Biochemist: The target is the osmotically inducible protein OsmC from Bacteroidota: MDIKISMSYIDDEKFSVKNNSGNNLIVDMYAENKKEHMSPMELLLSALTTCAAVDIVSMIKKRRRDFKDIKAISSGKRVDDSPRYYKSIDIKYLIFSSDLKDNEAERFISLAISKYCSVGATIRPDTILNHCFEIIRD

The starting minibinder has 87 residues: GYAYFFRRLDELQAQYEQAVGAGDEAAQENVEMEVDLLFYEMEKALLTDPVQSRALLRRTRQRLARLVQLNPGSKHLRDAYAEVLAQ

Structure prediction before any mutation:
């Protein structure tokens, strides 16, 4: 089944977006002093970060490791010329687990970002996707 | 495709045989992790075709039974096999 969304104008730099399930969000491109919602470029970072996290959590559980929580911080550098697409994206995952091993986390994150993440596969192939992690064991 | 999954299982079986023969516990543990990850990948692929899922699952059970025979003392492999049988 195809994924569909609809968009409606609110004002010059602010739009409403809905999906077929009745979920909605607002997007704006206002400068920081007027900004009230995530921008399209921030939503792209959010989509990438959360898409990969789903696979990471699933692989931790498939390995039968203790999973308590996951958090992430993502940032992106954009090219200077229009269109200002992402030159590189950095994601740091904070994984809360008492027994996950470092080599396992490295493997799971690499697979999630490079192989399984549909959002990652959709982004330009020349955008550099960097990742790192920290395991919080308490 | 499905040929990829069985090629990968054969590679992991060979690596496991080598690791067991060498007494290399770190290598054994790494292969067991890669088996888990391969099953995760297979599960993601199987969600889209229930008929092919049954056929692939049956062949996977046969291959996993062989891995258990190679190292009957591995609790991890026995647990993985039991999980596949419960499906």

Where do they meet?

Structural biologist: Every structure and binding verdict here is computed, not measured. The target offers a hydrophobic patch of Met59, Phe108, Leu111 and Tyr116, bordered by Asp55 and the basic Lys62, Arg63, Arg64, Lys101, Arg107 and Lys115. The binder lays helix 2 across it, with helices 1 and 4 also making contact.

Biochemist: Should I worry that Phe39Leu + Glu43Asp + Asp79Lys might wreck binding?

Structural biologist: No, predicted binding improves greatly, making this the current lead. On helix 2, position 39 still grazes the target's Lys62, and position 43 keeps its salt bridge there. On helix 4, Lys79 rests against the target's Arg64, which Asp79 hardly reached, while binder Glu83 loses its bridge to Lys62. These contacts don't explain so large a gain, and no single swap can take the credit.

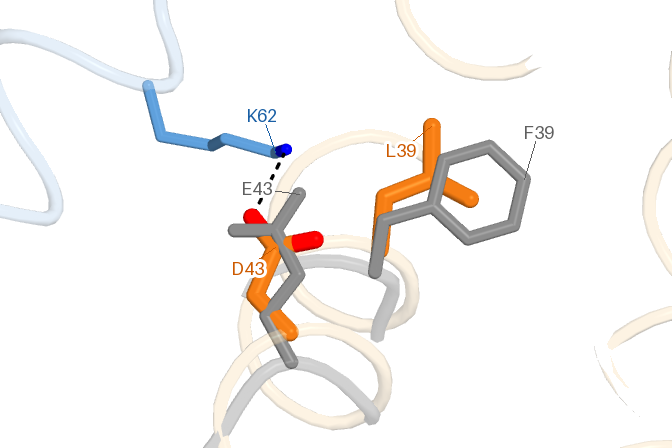
Glu43Asp and Phe39Leu beside target Lys62, with old side chains gray, new ones orange and the target blue. Each close-up shows one of several predicted models, with close polar atoms joined by dashes; the text goes by what most predictions agree on, which may be fewer bonds.

Biochemist: Assess whether Tyr40Glu + Glu41Tyr + His76Gln damages binding.

Structural biologist: It does; predicted binding suffers badly, with no reliable placement of the binder. In the current lead, Tyr40 hydrogen-bonds to the target's Asp55 and lies against its Ser58, Met59 and Tyr116. Glu41 pairs with target Lys115, and His76 makes a backbone hydrogen bond with target Arg64. Disturbing any of these could be responsible.

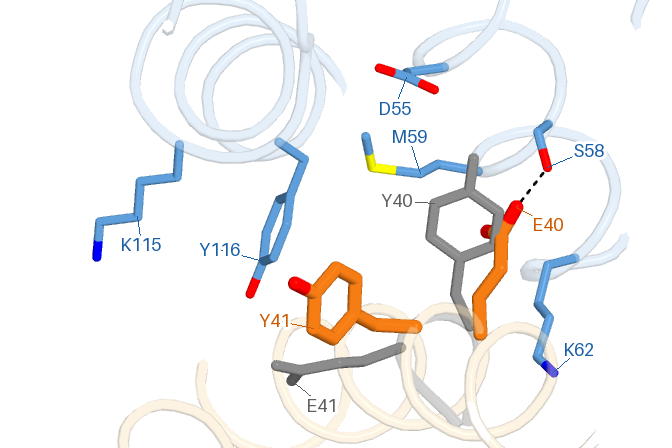
Tyr40Glu and Glu41Tyr with target Asp55, Met59, Lys115 and Tyr116.

Biochemist: With Leu37Ile, does the binder become less sticky?

Structural biologist: No, it is predicted to be stickier, and becomes the current lead. This helix 2 position keeps its packing against the target's Arg107, Phe108 and Leu111 but leaves Met59. Binder Tyr4 gains a hydrogen bond to target Lys115, though some other contacts lapse. Isoleucine branches nearer the backbone, which may fit this patch better.

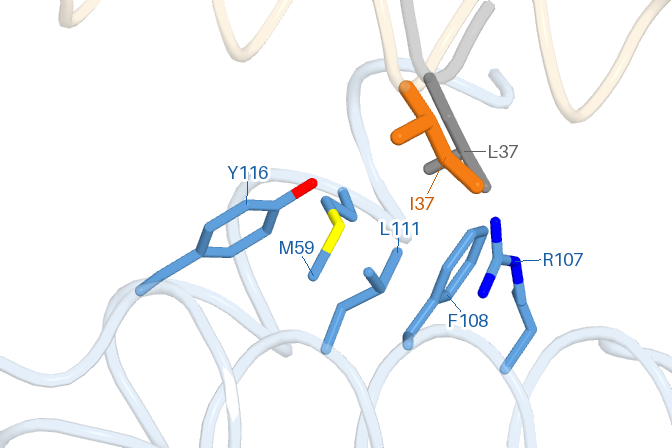
Leu37Ile with target Met59, Arg107, Phe108 and Leu111.

Biochemist: Does Asp36Gln compromise recognition of the target?

Structural biologist: Yes, severely, in the prediction. On helix 2, glutamine still touches the target's Lys62 and Arg63 and adds a hydrogen bond to the Lys62 backbone, but the salt bridge to Arg63 disappears. Binder His76 also loses contacts. Negative charge here probably matters.

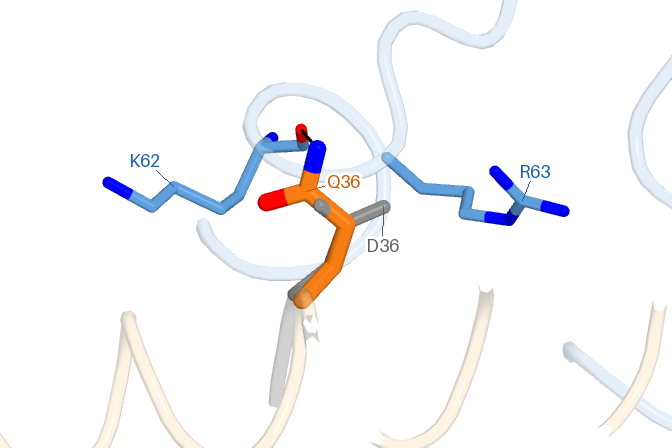
Asp36Gln with target Lys62 and Arg63.

Biochemist: What is the net effect of Asn30Gly + Tyr40Arg + Glu83His?

Structural biologist: A large predicted loss, with no trustworthy pose. The binder gives up the Tyr40 ring and the Glu83 charge that pairs with target Arg64. Asn30 only skims target Asn103, but glycine could loosen helix 2. Their effects can't be separated.

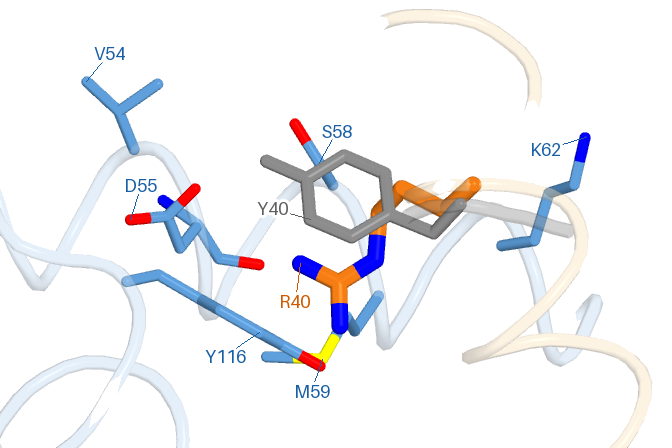
Tyr40Arg, overlaid on the earlier pose, with target Asp55, Met59 and Tyr116.

Biochemist: I'm worried Lys79Trp might ruin binding. Should I be?

Structural biologist: No, predicted binding is about the same. Either side chain leans on the target's Arg64. Binder Glu83 regains its bridge to target Lys62 while His76 loses its hold on Arg64, perhaps an even trade. The current lead keeps Lys79.

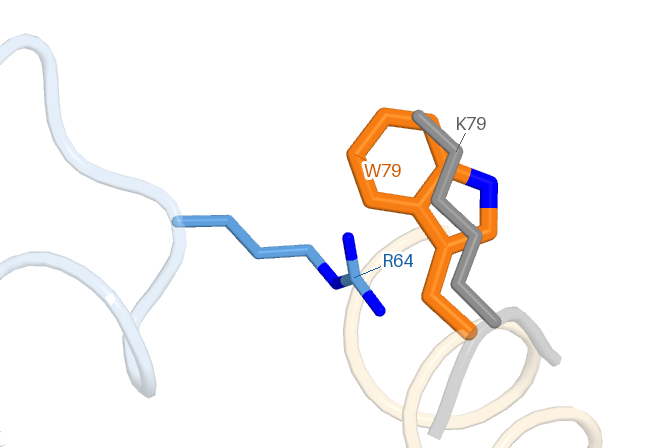
Lys79Trp with target Arg64.

Biochemist: Does Glu29Asp + Asn30Asp + Lys79Glu damage binding?

Structural biologist: It doesn't; modelled binding is stable. Asp29 keeps the bridge to target Lys101 and adds one to Arg63, but sits near the target's like-charged Glu104. Asp30 hydrogen-bonds to target Asn103, and Glu79 pairs with target Arg64. The added contacts bring no clear benefit, so the swaps aren't kept.

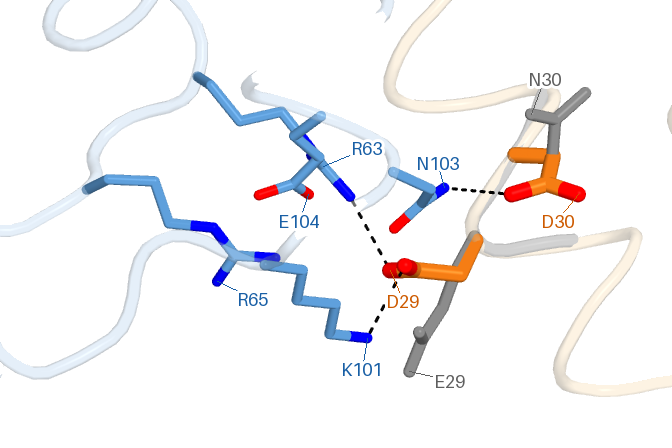
Glu29Asp and Asn30Asp with target Arg63, Lys101, Asn103 and Glu104.

Biochemist: Does Leu39Glu make the binder less sticky?

Structural biologist: Yes, it is predicted to be far less sticky. Glutamate packs against the target's Lys62, which leucine only brushes, but forms no salt bridge. The contacts don't explain the loss; possibly the binder's own packing needs a hydrophobic residue here.

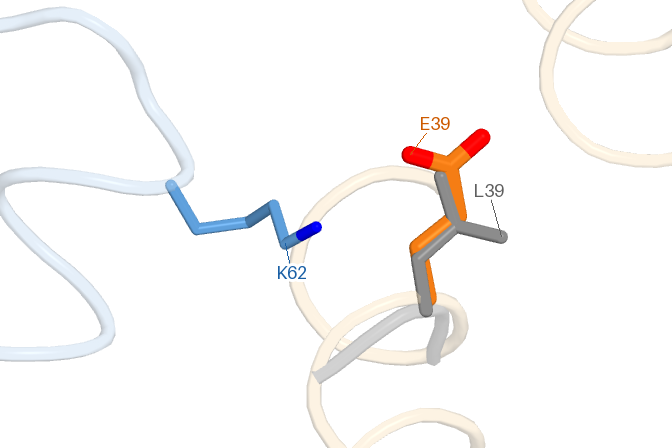
Leu39Glu with target Lys62.

Biochemist: Does Glu83Leu compromise recognition?

Structural biologist: No, predicted recognition is essentially unaffected. Helix 4 loses a salt bridge to target Arg64, while binder Glu29 gains one to target Arg65. The Glu83 bridge looks dispensable, though the current lead retains it.

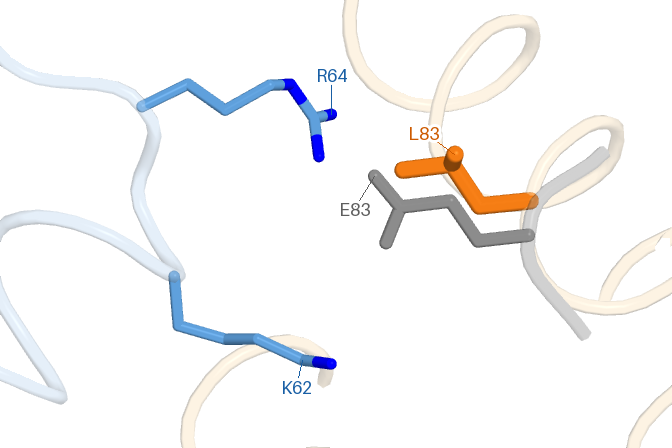
Glu83Leu with target Lys62 and Arg64.

Biochemist: What is the net effect of Glu29Phe + Glu34Arg + Tyr40His?

Structural biologist: A heavy loss in computed binding, and the binder's position becomes uncertain. The acids that pair with the target's Lys101 and Arg107 are gone, Arg34 may repel Arg107, and histidine lacks tyrosine's reach. Any could contribute.

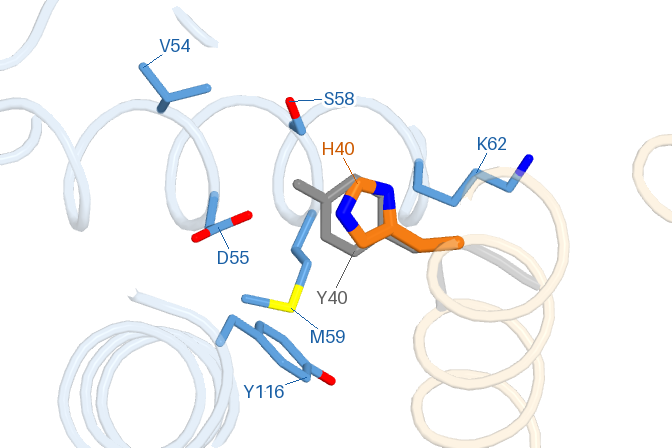
Tyr40His, overlaid on the earlier pose, with target Asp55, Met59 and Tyr116.

Biochemist: Should I worry about Met33Trp + Ile37Trp + Lys44Tyr?

Structural biologist: Yes, binding is predicted to worsen sharply, with no dependable pose. In the current lead, Met33 and Ile37 fit against the target's Arg107 and Phe108, and Lys44 pairs with its Asp55. The tryptophans may be too bulky, and tyrosine can't form that salt bridge.

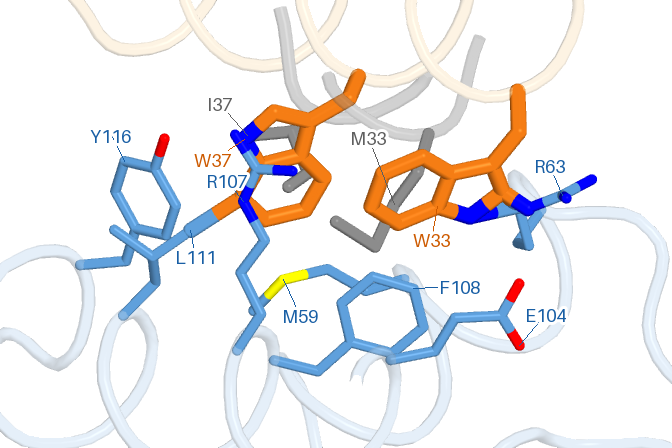
Met33Trp and Ile37Trp with target Arg63, Arg107, Phe108 and Leu111.

Biochemist: Assess whether Glu29Trp + Asn30Glu + Asp43Arg harms binding.

Structural biologist: It does; expected binding falls steeply, and no convincing complex emerges. The binder loses the acids paired with target Lys101 and Lys62. Arg43 might also repel Lys62, but this variant doesn't isolate that.

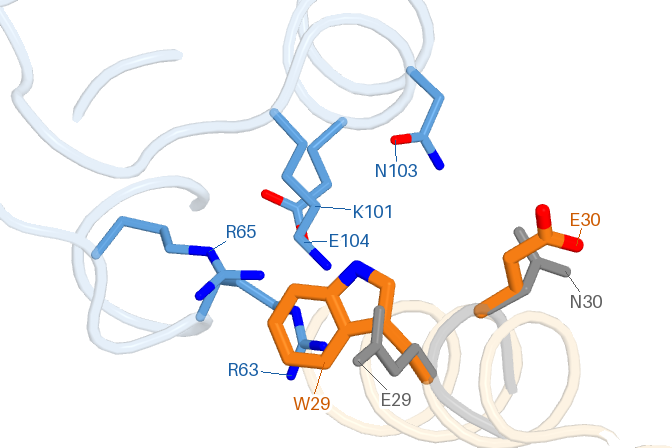
Glu29Trp and Asn30Glu, overlaid on the earlier pose, with target Arg63, Lys101 and Asn103.

Biochemist: Is the binder less sticky with Ile37Glu?

Structural biologist: Yes, much less, by prediction. Glu37 forms a salt bridge with target Arg107, but binder Glu34 loses its own, and position 37 no longer touches target Phe108. The binder's Tyr4 hydrogen bond goes too. Placing a charge on the hydrophobic patch probably costs more than the new pair returns.

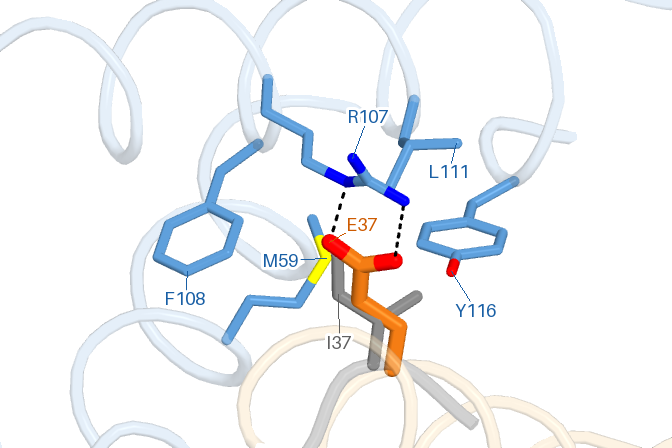
Ile37Glu with target Arg107, Phe108 and Leu111.

Biochemist: Does His76Asp compromise recognition?

Structural biologist: No, predicted recognition improves, and this becomes the current lead. From helix 4, histidine offers hydrogen bonds and packing to the target's Arg63 and Arg64, whereas aspartate forms salt bridges with both. Binder Asp36 also regains its bridge to Arg64. A negative charge seems to suit those adjacent arginines.

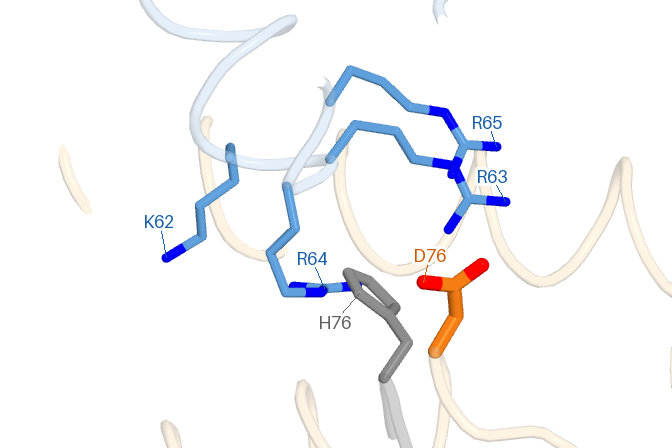
His76Asp with target Lys62, Arg63, Arg64 and Arg65.

Biochemist: What is the net effect of Ala80Glu?

Structural biologist: A net loss in predicted binding. Alanine, on helix 4, scarcely reaches the target's Arg64, while glutamate bridges to both it and Lys62. However, binder Asp36 loses its bridge to Arg64, and Asp76 its backbone hydrogen bond. The new acid may compete for partners already engaged.

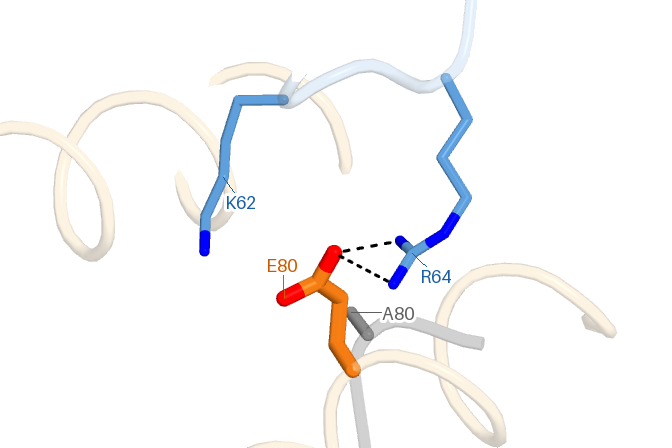
Ala80Glu with target Lys62 and Arg64.

Biochemist: Might Glu34Arg + Asp36Asn + Asp43Lys wreck binding?

Structural biologist: Yes, binding is predicted to be far worse, with no settled pose. The swaps remove acids paired with the target's Arg107, Arg63, Arg64 and Lys62, and add positive charges that this surface probably repels.

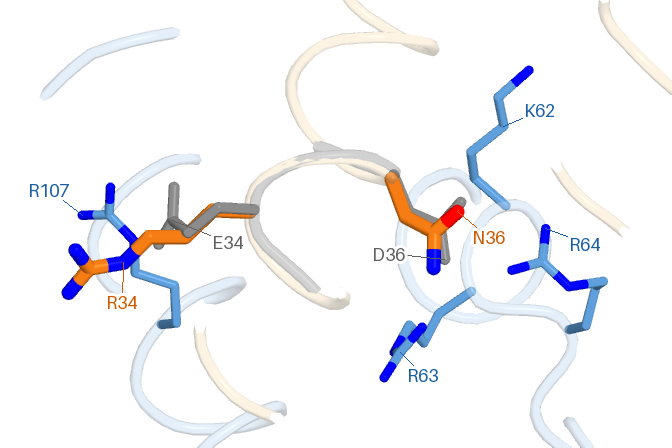
Asp36Asn and Glu34Arg, overlaid on the earlier pose, with target Lys62, Arg63, Arg64 and Arg107.

Biochemist: Assess whether Glu32Tyr damages binding.

Structural biologist: It does; modelled binding suffers. Either residue at this helix 2 position only grazes target Arg63. Elsewhere, binder Arg8 comes near the target's like-charged Arg107, while binder Glu29 gains a bridge to Arg63. The contacts give no clear explanation.

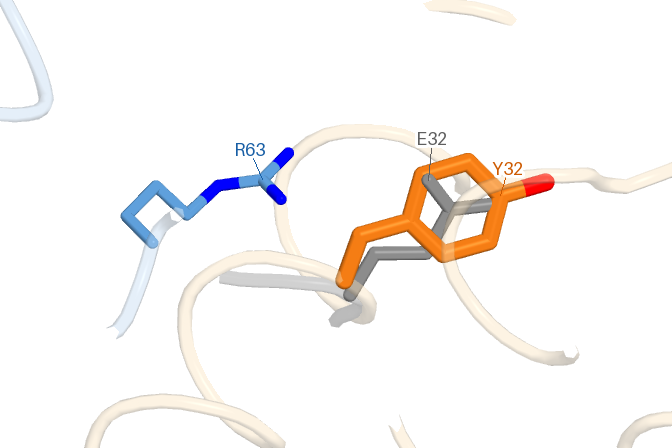
Glu32Tyr with target Arg63.

Biochemist: Which design ranks best overall?

Structural biologist: The one carrying Leu37Ile + Phe39Leu + Glu43Asp + His76Asp + Asp79Lys, with a confidently modelled interface and far better predicted binding than the start: GYAYFFRRLDELQAQYEQAVGAGDEAAQENVEMEVDILLYEMDKALLTDPVQSRALLRRTRQRLARLVQLNPGSKDLRKAYAEVLAQ

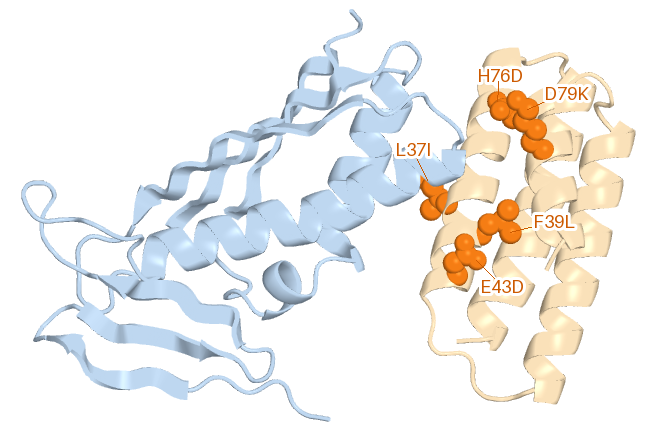
The final complex, with the target pale blue, the binder pale orange and side chains that differ from the start as orange spheres.

Biochemist: What does this target want from a binder?

Structural biologist: The predictions favor a hydrophobic center edged with acids. On helix 2, Met33 and Ile37 cover the area around target Phe108, with isoleucine preferred to leucine. Tyr40 supplies a ring for packing and a hydrogen bond to target Asp55, though it is only ever replaced alongside other swaps. Asp36 and Asp76 engage the target's Arg63 and Arg64. Binder Glu29, Glu34, Glu41 and Asp43 meet the other basic residues, and Lys44 pairs with Asp55. Binder positions 79 and 83 appear tolerant.

The predictions disfavor glutamate at 37 or 39, a neutral residue at 36, tyrosine at 32 and an extra acid at 80. Less certainly, the combined swaps argue against bulky residues at the center and positive charges facing the target's basic rim.